User: Which surface of the Bacillus phage SPbeta YonK domain-containing protein does this 78-residue minibinder cover?

Target: MIKITKTKEKLTPAKQNIQLDGIYVKDLKFVDETGDITQQVIEALPEGTEQVGFKITVELPLDSEEE

Starting binder: NNQLLAGYSPAARRQLRMQARIRRKYGRRATRMLMRKIIAGTREKRRRAARSSARLIVVREIFVVNGTRFVLEITVQQ

This is the structural model for those sequences.
């Protein structure tokens, strides 16, 4: 007999994962619509930082919540 | 133009491709918010982590743009 699990049909949006690990500060490069903001990012880092990592997960929560 | 400076390392090129992918798929506003969150998050952690014994600092920022939810994790290592 097939076991039927009462799982609501949960629509999990496709996660998109963009990960940059172990980036040396000298290799940082950030640009936005105002131009190159790399120095602003470097100045924001804790003093003595050698490496930085960025992980961006794009998640669409089930946006079926009532407004 | 300047964002495509010759001689950038493969790591820098990956960063630029990541930013372009986000801009192309999610728009310029998502890219702008991402950059603002990177700066704000690292700046706040810098103030707290100055001369801290922690060698690894993780910042997590969440923001929503046009109904799309982004989770940004910034790892800072000394």
């Amino acid at each position: 007999m097939i076991k039927i699990t009462k799982t609501k049909e949960k629509l999990t949006p496709a996660k998109q994962n963009i990960q940059l690990d172990g980036i040396y500060v000298k290799d940082l490069k950030f640009v936005d619509e105002t131009g190159d903001i790399t120095q602003q990012v470097i100045e924001a880092l804790p003093e003595g930082t050698e490496q930085v990592g960025f992980k961006i997960t794009v998640e669409l929560p089930l946006d079926s919540e009532e407004e | 133009n300047n964002q495509l400076l010759a001689g950038y390392s493969p790591a820098a090129r990956r960063q630029l491709r990541m930013q372009a992918r986000i801009r192309r798929k999610y728009g310029r506003r998502a890219t702008r918010m991402l950059m603002r969150k990177i700066i704000a998050g690292t700046r706040e952690k810098r103030r707290r982590a100055a001369r801290s014994s922690a060698r690894l600092i993780v910042v997590r920022e969440i923001f929503v743009v046009n109904g799309t939810r982004f989770v940004l994790e910034i790892t800072v290592q000394q």

Reply: It covers a largely hydrophobic face and an adjoining strand edge. The binder's second helix lies across target I18, L20 and I56, while its third runs over target F30, V41 and F54 toward P46. Its second strand pairs with the target backbone from E50 to E59. All structures and outcomes here are computed predictions, so experiments might show something different.

User: How would Y8F+Q15R+I22W change the interaction with the target?

Reply: It would weaken it greatly, the predictions say, so the start remains the incumbent. There, binder Y8 rests on target K29, binder Q15 hydrogen-bonds to the backbone of target D27 and K29, and binder I22 meets target I18 and I56. The mutant cannot be placed reliably. Arginine and tryptophan may crowd the interface, but no edit can be singled out.

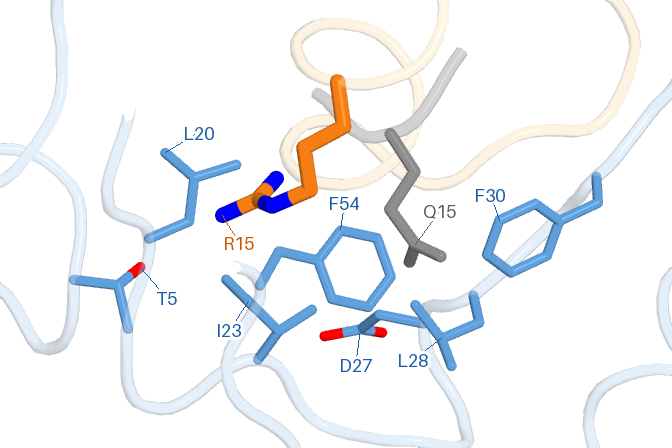
Q15R near target L20, I23, D27 and F30, with the old side chain gray, the new one orange and target residues blue. Throughout, dashed lines are the polar contacts of just the one model drawn; the text goes by what most predictions agree on, which may be fewer bonds.

User: How does I38L+T75E+V76I stack up against the incumbent on binding?

Reply: Roughly level in the predictions, so it is not adopted. Binder L38 covers target F30, V41 and F54 as isoleucine does. Binder E75 keeps the backbone bond to target G53, though not the packing, and binder I76 adds target L45 to P46 and T49.

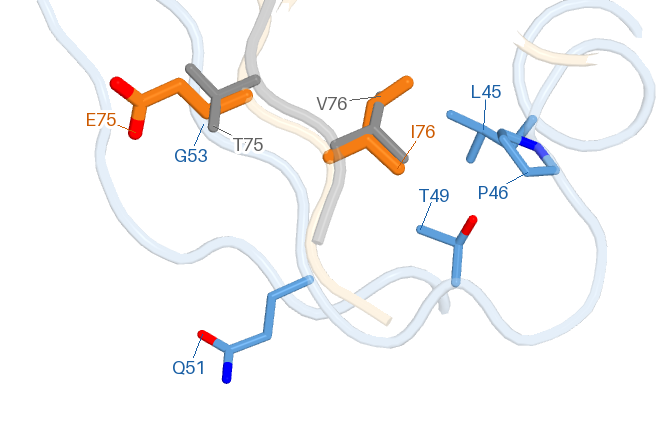
V76I and T75E beside target L45, P46, T49, Q51 and G53.

User: Give me a call on Q19N+R69D+V71Y: keep, cut, or indifferent?

Reply: Cut; predicted binding worsens sharply. Binder Q19 hydrogen-bonds to the backbone of target K29 and V31, while binder R69 and V71 pair with target E59 and T57. Asparagine, one carbon shorter than glutamine, may not reach, but three edits and no dependable bound structure leave the cause open.

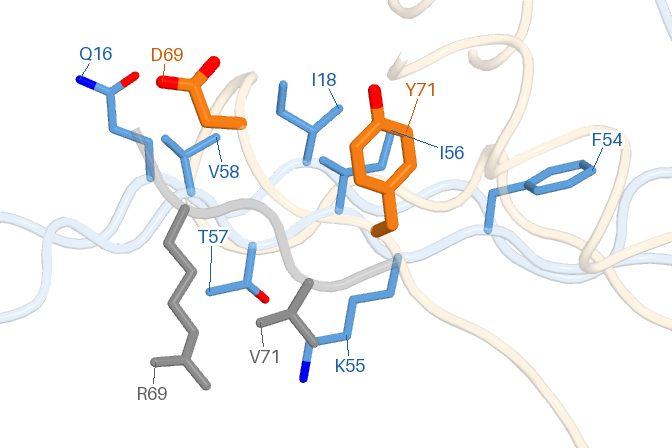
V71Y and R69D, overlaid on the earlier design's pose, near target K55, I56, T57 and V58.

User: Tell me plainly whether Q78A helps or harms binding.

Reply: Neither, really, as modelled, so Q78 stays. This last binder residue hydrogen-bonds to the backbone of target E47 and lies against G48, whereas alanine only grazes that stretch. A bond at the chain's end may be worth little when water can replace it.

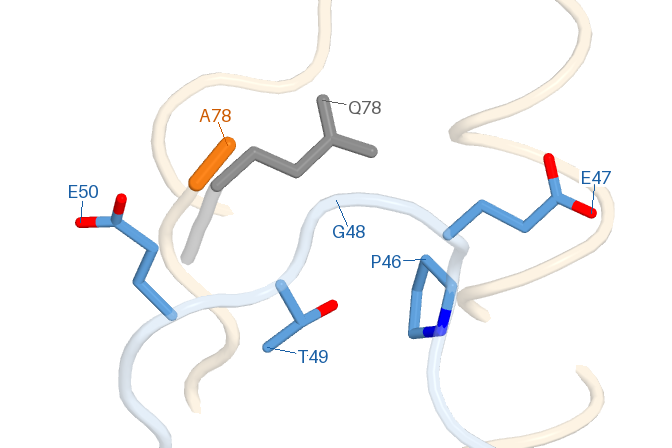
Q78A alongside target P46 through E50.

User: Determine whether binding rises after Q3M.

Reply: No, predicted binding stays flat, and the incumbent stands. Position 3 is in the binder's first helix, where neither glutamine nor methionine makes lasting contact with the target.

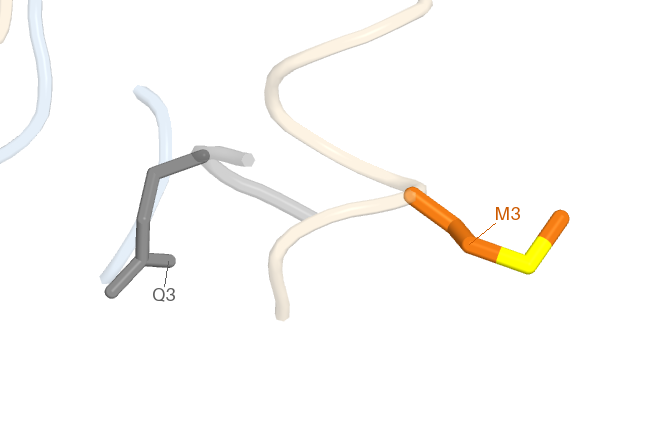
Q3M, with the old binder overlaid on the new pose and no target residue near enough to draw.

User: Is the L72F mutant worse at binding than the incumbent?

Reply: Yes, it is predicted to be worse, and is dropped. Binder L72, on the pairing strand, only brushes target K55 and I56. With phenylalanine the binder's placement becomes uncertain, so contacts cannot explain the loss. The ring might disturb how the strand sits.

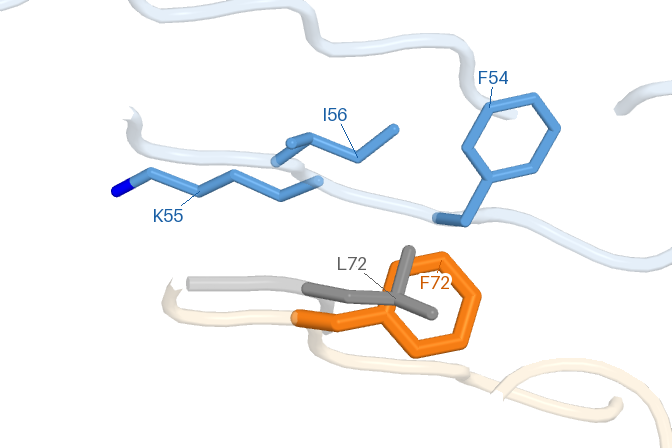
L72F next to target F54, K55 and I56.

User: How would Q15V change the interaction?

Reply: It is expected to strengthen it, and this mutant becomes the incumbent. In the binder's second helix, glutamine touches target L20, I23 and L28 and bonds to the backbone of D27 and K29. Valine gives up those bonds and nestles against target L20, I23 and F30. A compact nonpolar group probably suits this greasy patch better than an amide that must shed water.

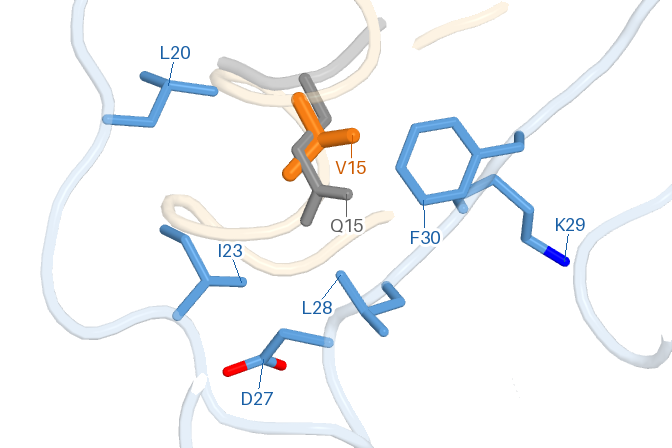
Q15V among target L20, I23, D27, L28, K29 and F30.

User: How does K45A stack up against that incumbent?

Reply: Ahead of it on predicted binding, so K45A is carried forward with Q15V. Lysine in the binder's third helix hardly meets target P46, while alanine settles against the ring. Alanine also favors helices, which may help outweigh lost contacts such as binder I39 with target V41.

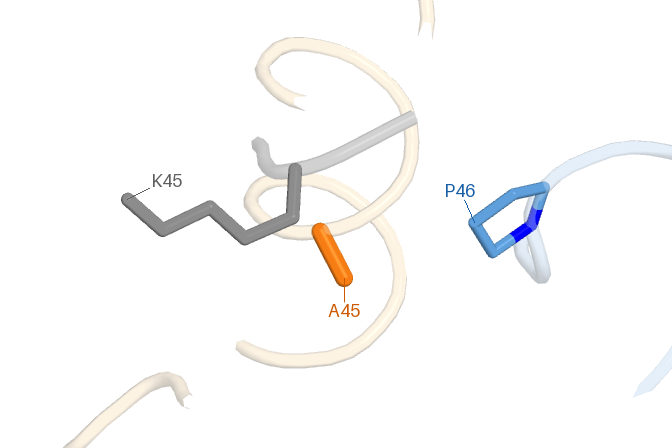
K45A beside target P46.

User: Keep, cut, or indifferent on R46E+L72K+I74L?

Reply: Cut; computed binding worsens. Binder R46, in the third helix, bonds to the backbone of target E43 and lies along A44, L45 and P46. Glutamate cannot donate that bond and retains only target P46. On the binder's strand, K72 remains marginal and L74 still meets target F54. R46E is a plausible cause, but it is not isolated.

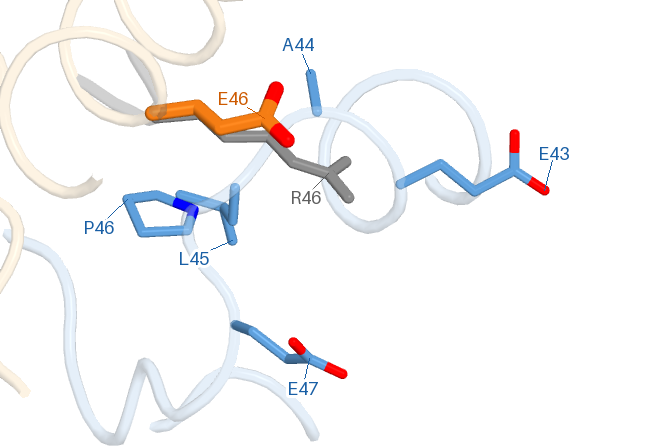
R46E facing target E43 through E47.

User: Plainly, does I22T+R46K+I74R help or harm?

Reply: It harms predicted binding severely and is set aside. Binder I22 covers target I18 and I56, binder I74 meets target F54, and binder R46 reaches the backbone of target E43. No trustworthy complex emerges for the mutant. Putting polar or charged groups on hydrophobic surface is probably costly, and lysine's share is unknown.

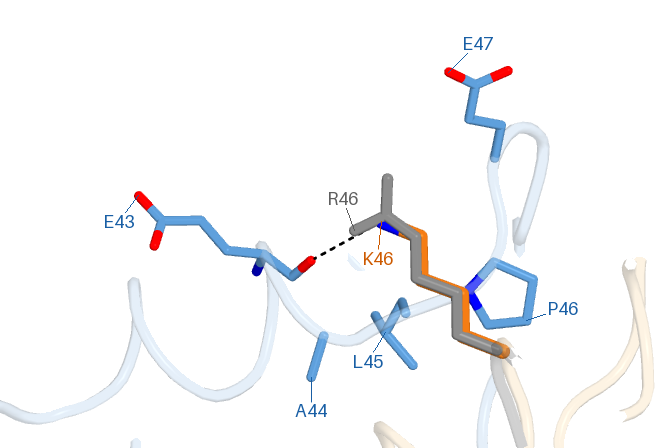
R46K near target E43, A44, L45, P46 and E47.

User: Determine whether binding rises after R14F+F70Y+T75H.

Reply: No, it falls steeply in the predictions, so the incumbent holds. Binder positions 14, 70 and 75 still meet target L20, V58 and G53, respectively. Elsewhere, binder A45 and Q77 lose their packing against target P46 and Q51, and binder Q78 loses its bond to target E47. These modest shifts do not explain so large a fall.

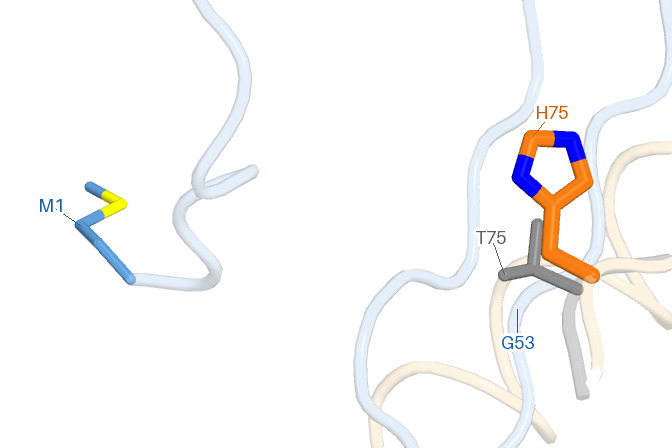
T75H with target M1 and G53.

User: Is V15A+I39H+A45L worse at binding than the incumbent?

Reply: Yes, it is modelled as worse, and is not kept. Binder A15 holds target L20 but loses I23 and F30. Binder H39 keeps target Q40 but loses I37, while binder L45 still touches target P46. Thinner hydrophobic coverage is a likely reason, though the edits cannot be separated.

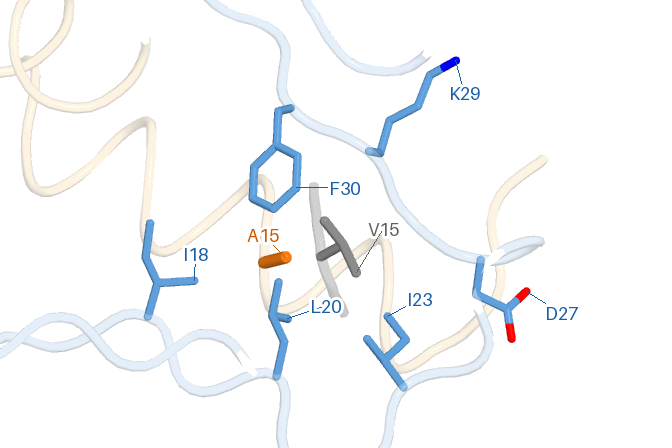
V15A near target I18, L20, I23 and F30.

User: How would M35L+T42F+V71T change the interaction?

Reply: It would strengthen it, by prediction, and all three edits join the incumbent. In the binder's third helix, T42 touches target A44 and L45, whereas phenylalanine also reaches V41, V52 and F54. Binder L35 keeps target F30 and D32 but loses I37, and binder T71 preserves the backbone bond to target T57. Nearby packing shifts, with binder V15 leaving target L20. The ring plausibly fills a hydrophobic hollow, although no mutant tests it alone.

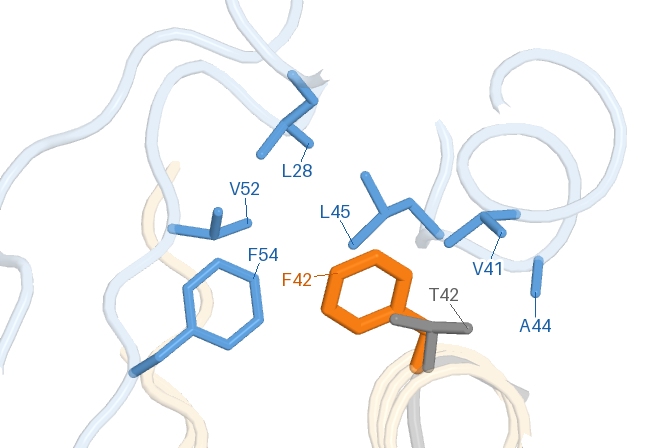
T42F among target L28, V41, A44, L45, V52 and F54.

User: How does R43T stack up against this incumbent?

Reply: Roughly level in computed binding, so R43 stays. That arginine in the binder's third helix leans on target A44, which threonine scarcely reaches. The contact seems to contribute little.

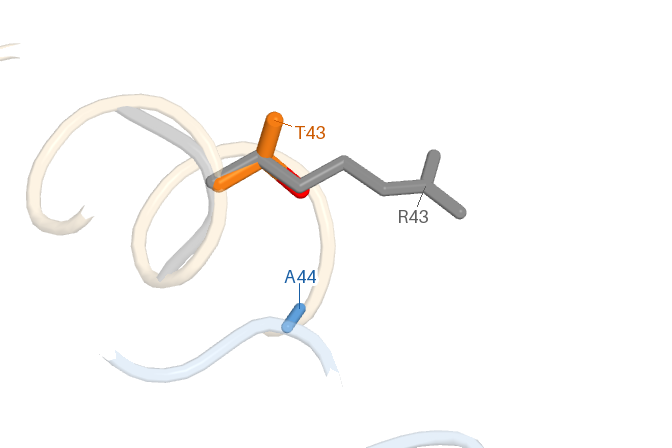
R43T beside target A44.

User: Give me a call on V76F: keep, cut, or indifferent?

Reply: Indifferent; predicted binding is flat, and valine remains. Near the end of the binder's pairing strand, both side chains lie against target L45, P46 and T49. The larger ring fits but finds no new partner.

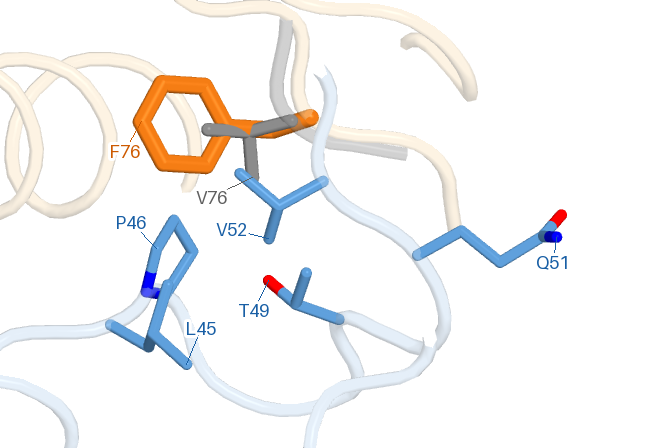
V76F near target L45, P46, T49, Q51 and V52.

User: Tell me plainly whether R14W+Q19S+V76K helps or harms.

Reply: It harms modelled binding greatly and is discarded. Binder R14 rests on target L20, binder Q19 bonds to the backbone of target K29 and V31, and binder V76 meets target L45, P46 and T49. The mutant's position is too uncertain to read contacts from. Serine may be too short and lysine too polar, but tryptophan's bulk could also matter.

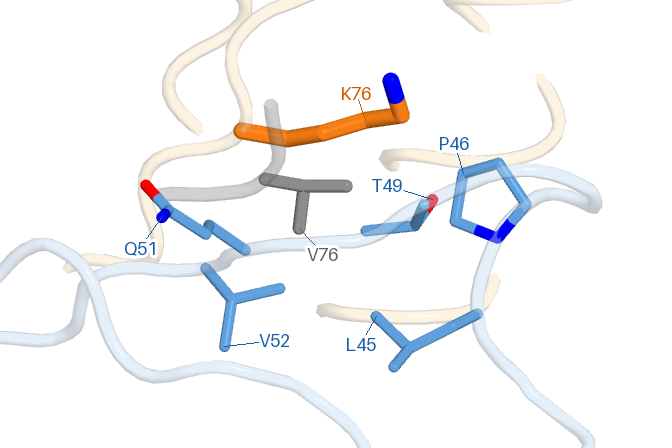
V76K with target L45, P46, T49, Q51 and V52.

User: Which design comes out best, and what does this target want?

Reply: The best carries Q15V+M35L+T42F+K45A+V71T. It is predicted to bind far better than the start, with a confidently modelled interface.

Final binder: NNQLLAGYSPAARRVLRMQARIRRKYGRRATRMLLRKIIAGFREARRRAARSSARLIVVREIFVVNGTRFTLEITVQQ

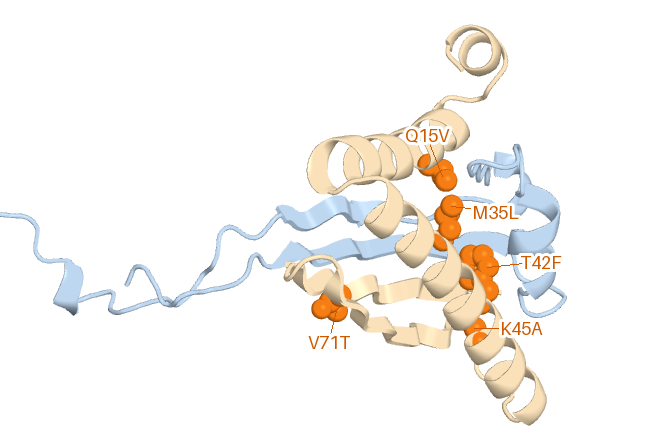
The whole final complex, with the target pale blue, the binder pale orange and side chains that differ from the start as orange spheres.

The predictions favor nonpolar side chains sized to their sites. The clearest cases, each shown by a single edit, are valine at binder position 15 against target I23 and F30, and alanine at binder 45 against target P46. Phenylalanine at binder 42, reaching target V41, V52 and F54, is favored in combination with binder L35 and T71. Binder M18, I22, L34 and I38 cover the hydrophobic face around target F54 and I56.

Around that core, the favored designs keep long hydrogen-bond donors aimed at the target backbone, namely binder Q19 and R46, and preserve strand pairing from binder 69 to 77. Binder 76 accepts valine, isoleucine or phenylalanine, while the edits at binder 3, 43 and 78 matter little.

The predictions disfavor phenylalanine at binder 72. Less certainly, since these edits come only in combinations, they argue against shortening binder Q19, replacing binder R46, or putting polar or charged groups at binder 15, 22, 74 and 76.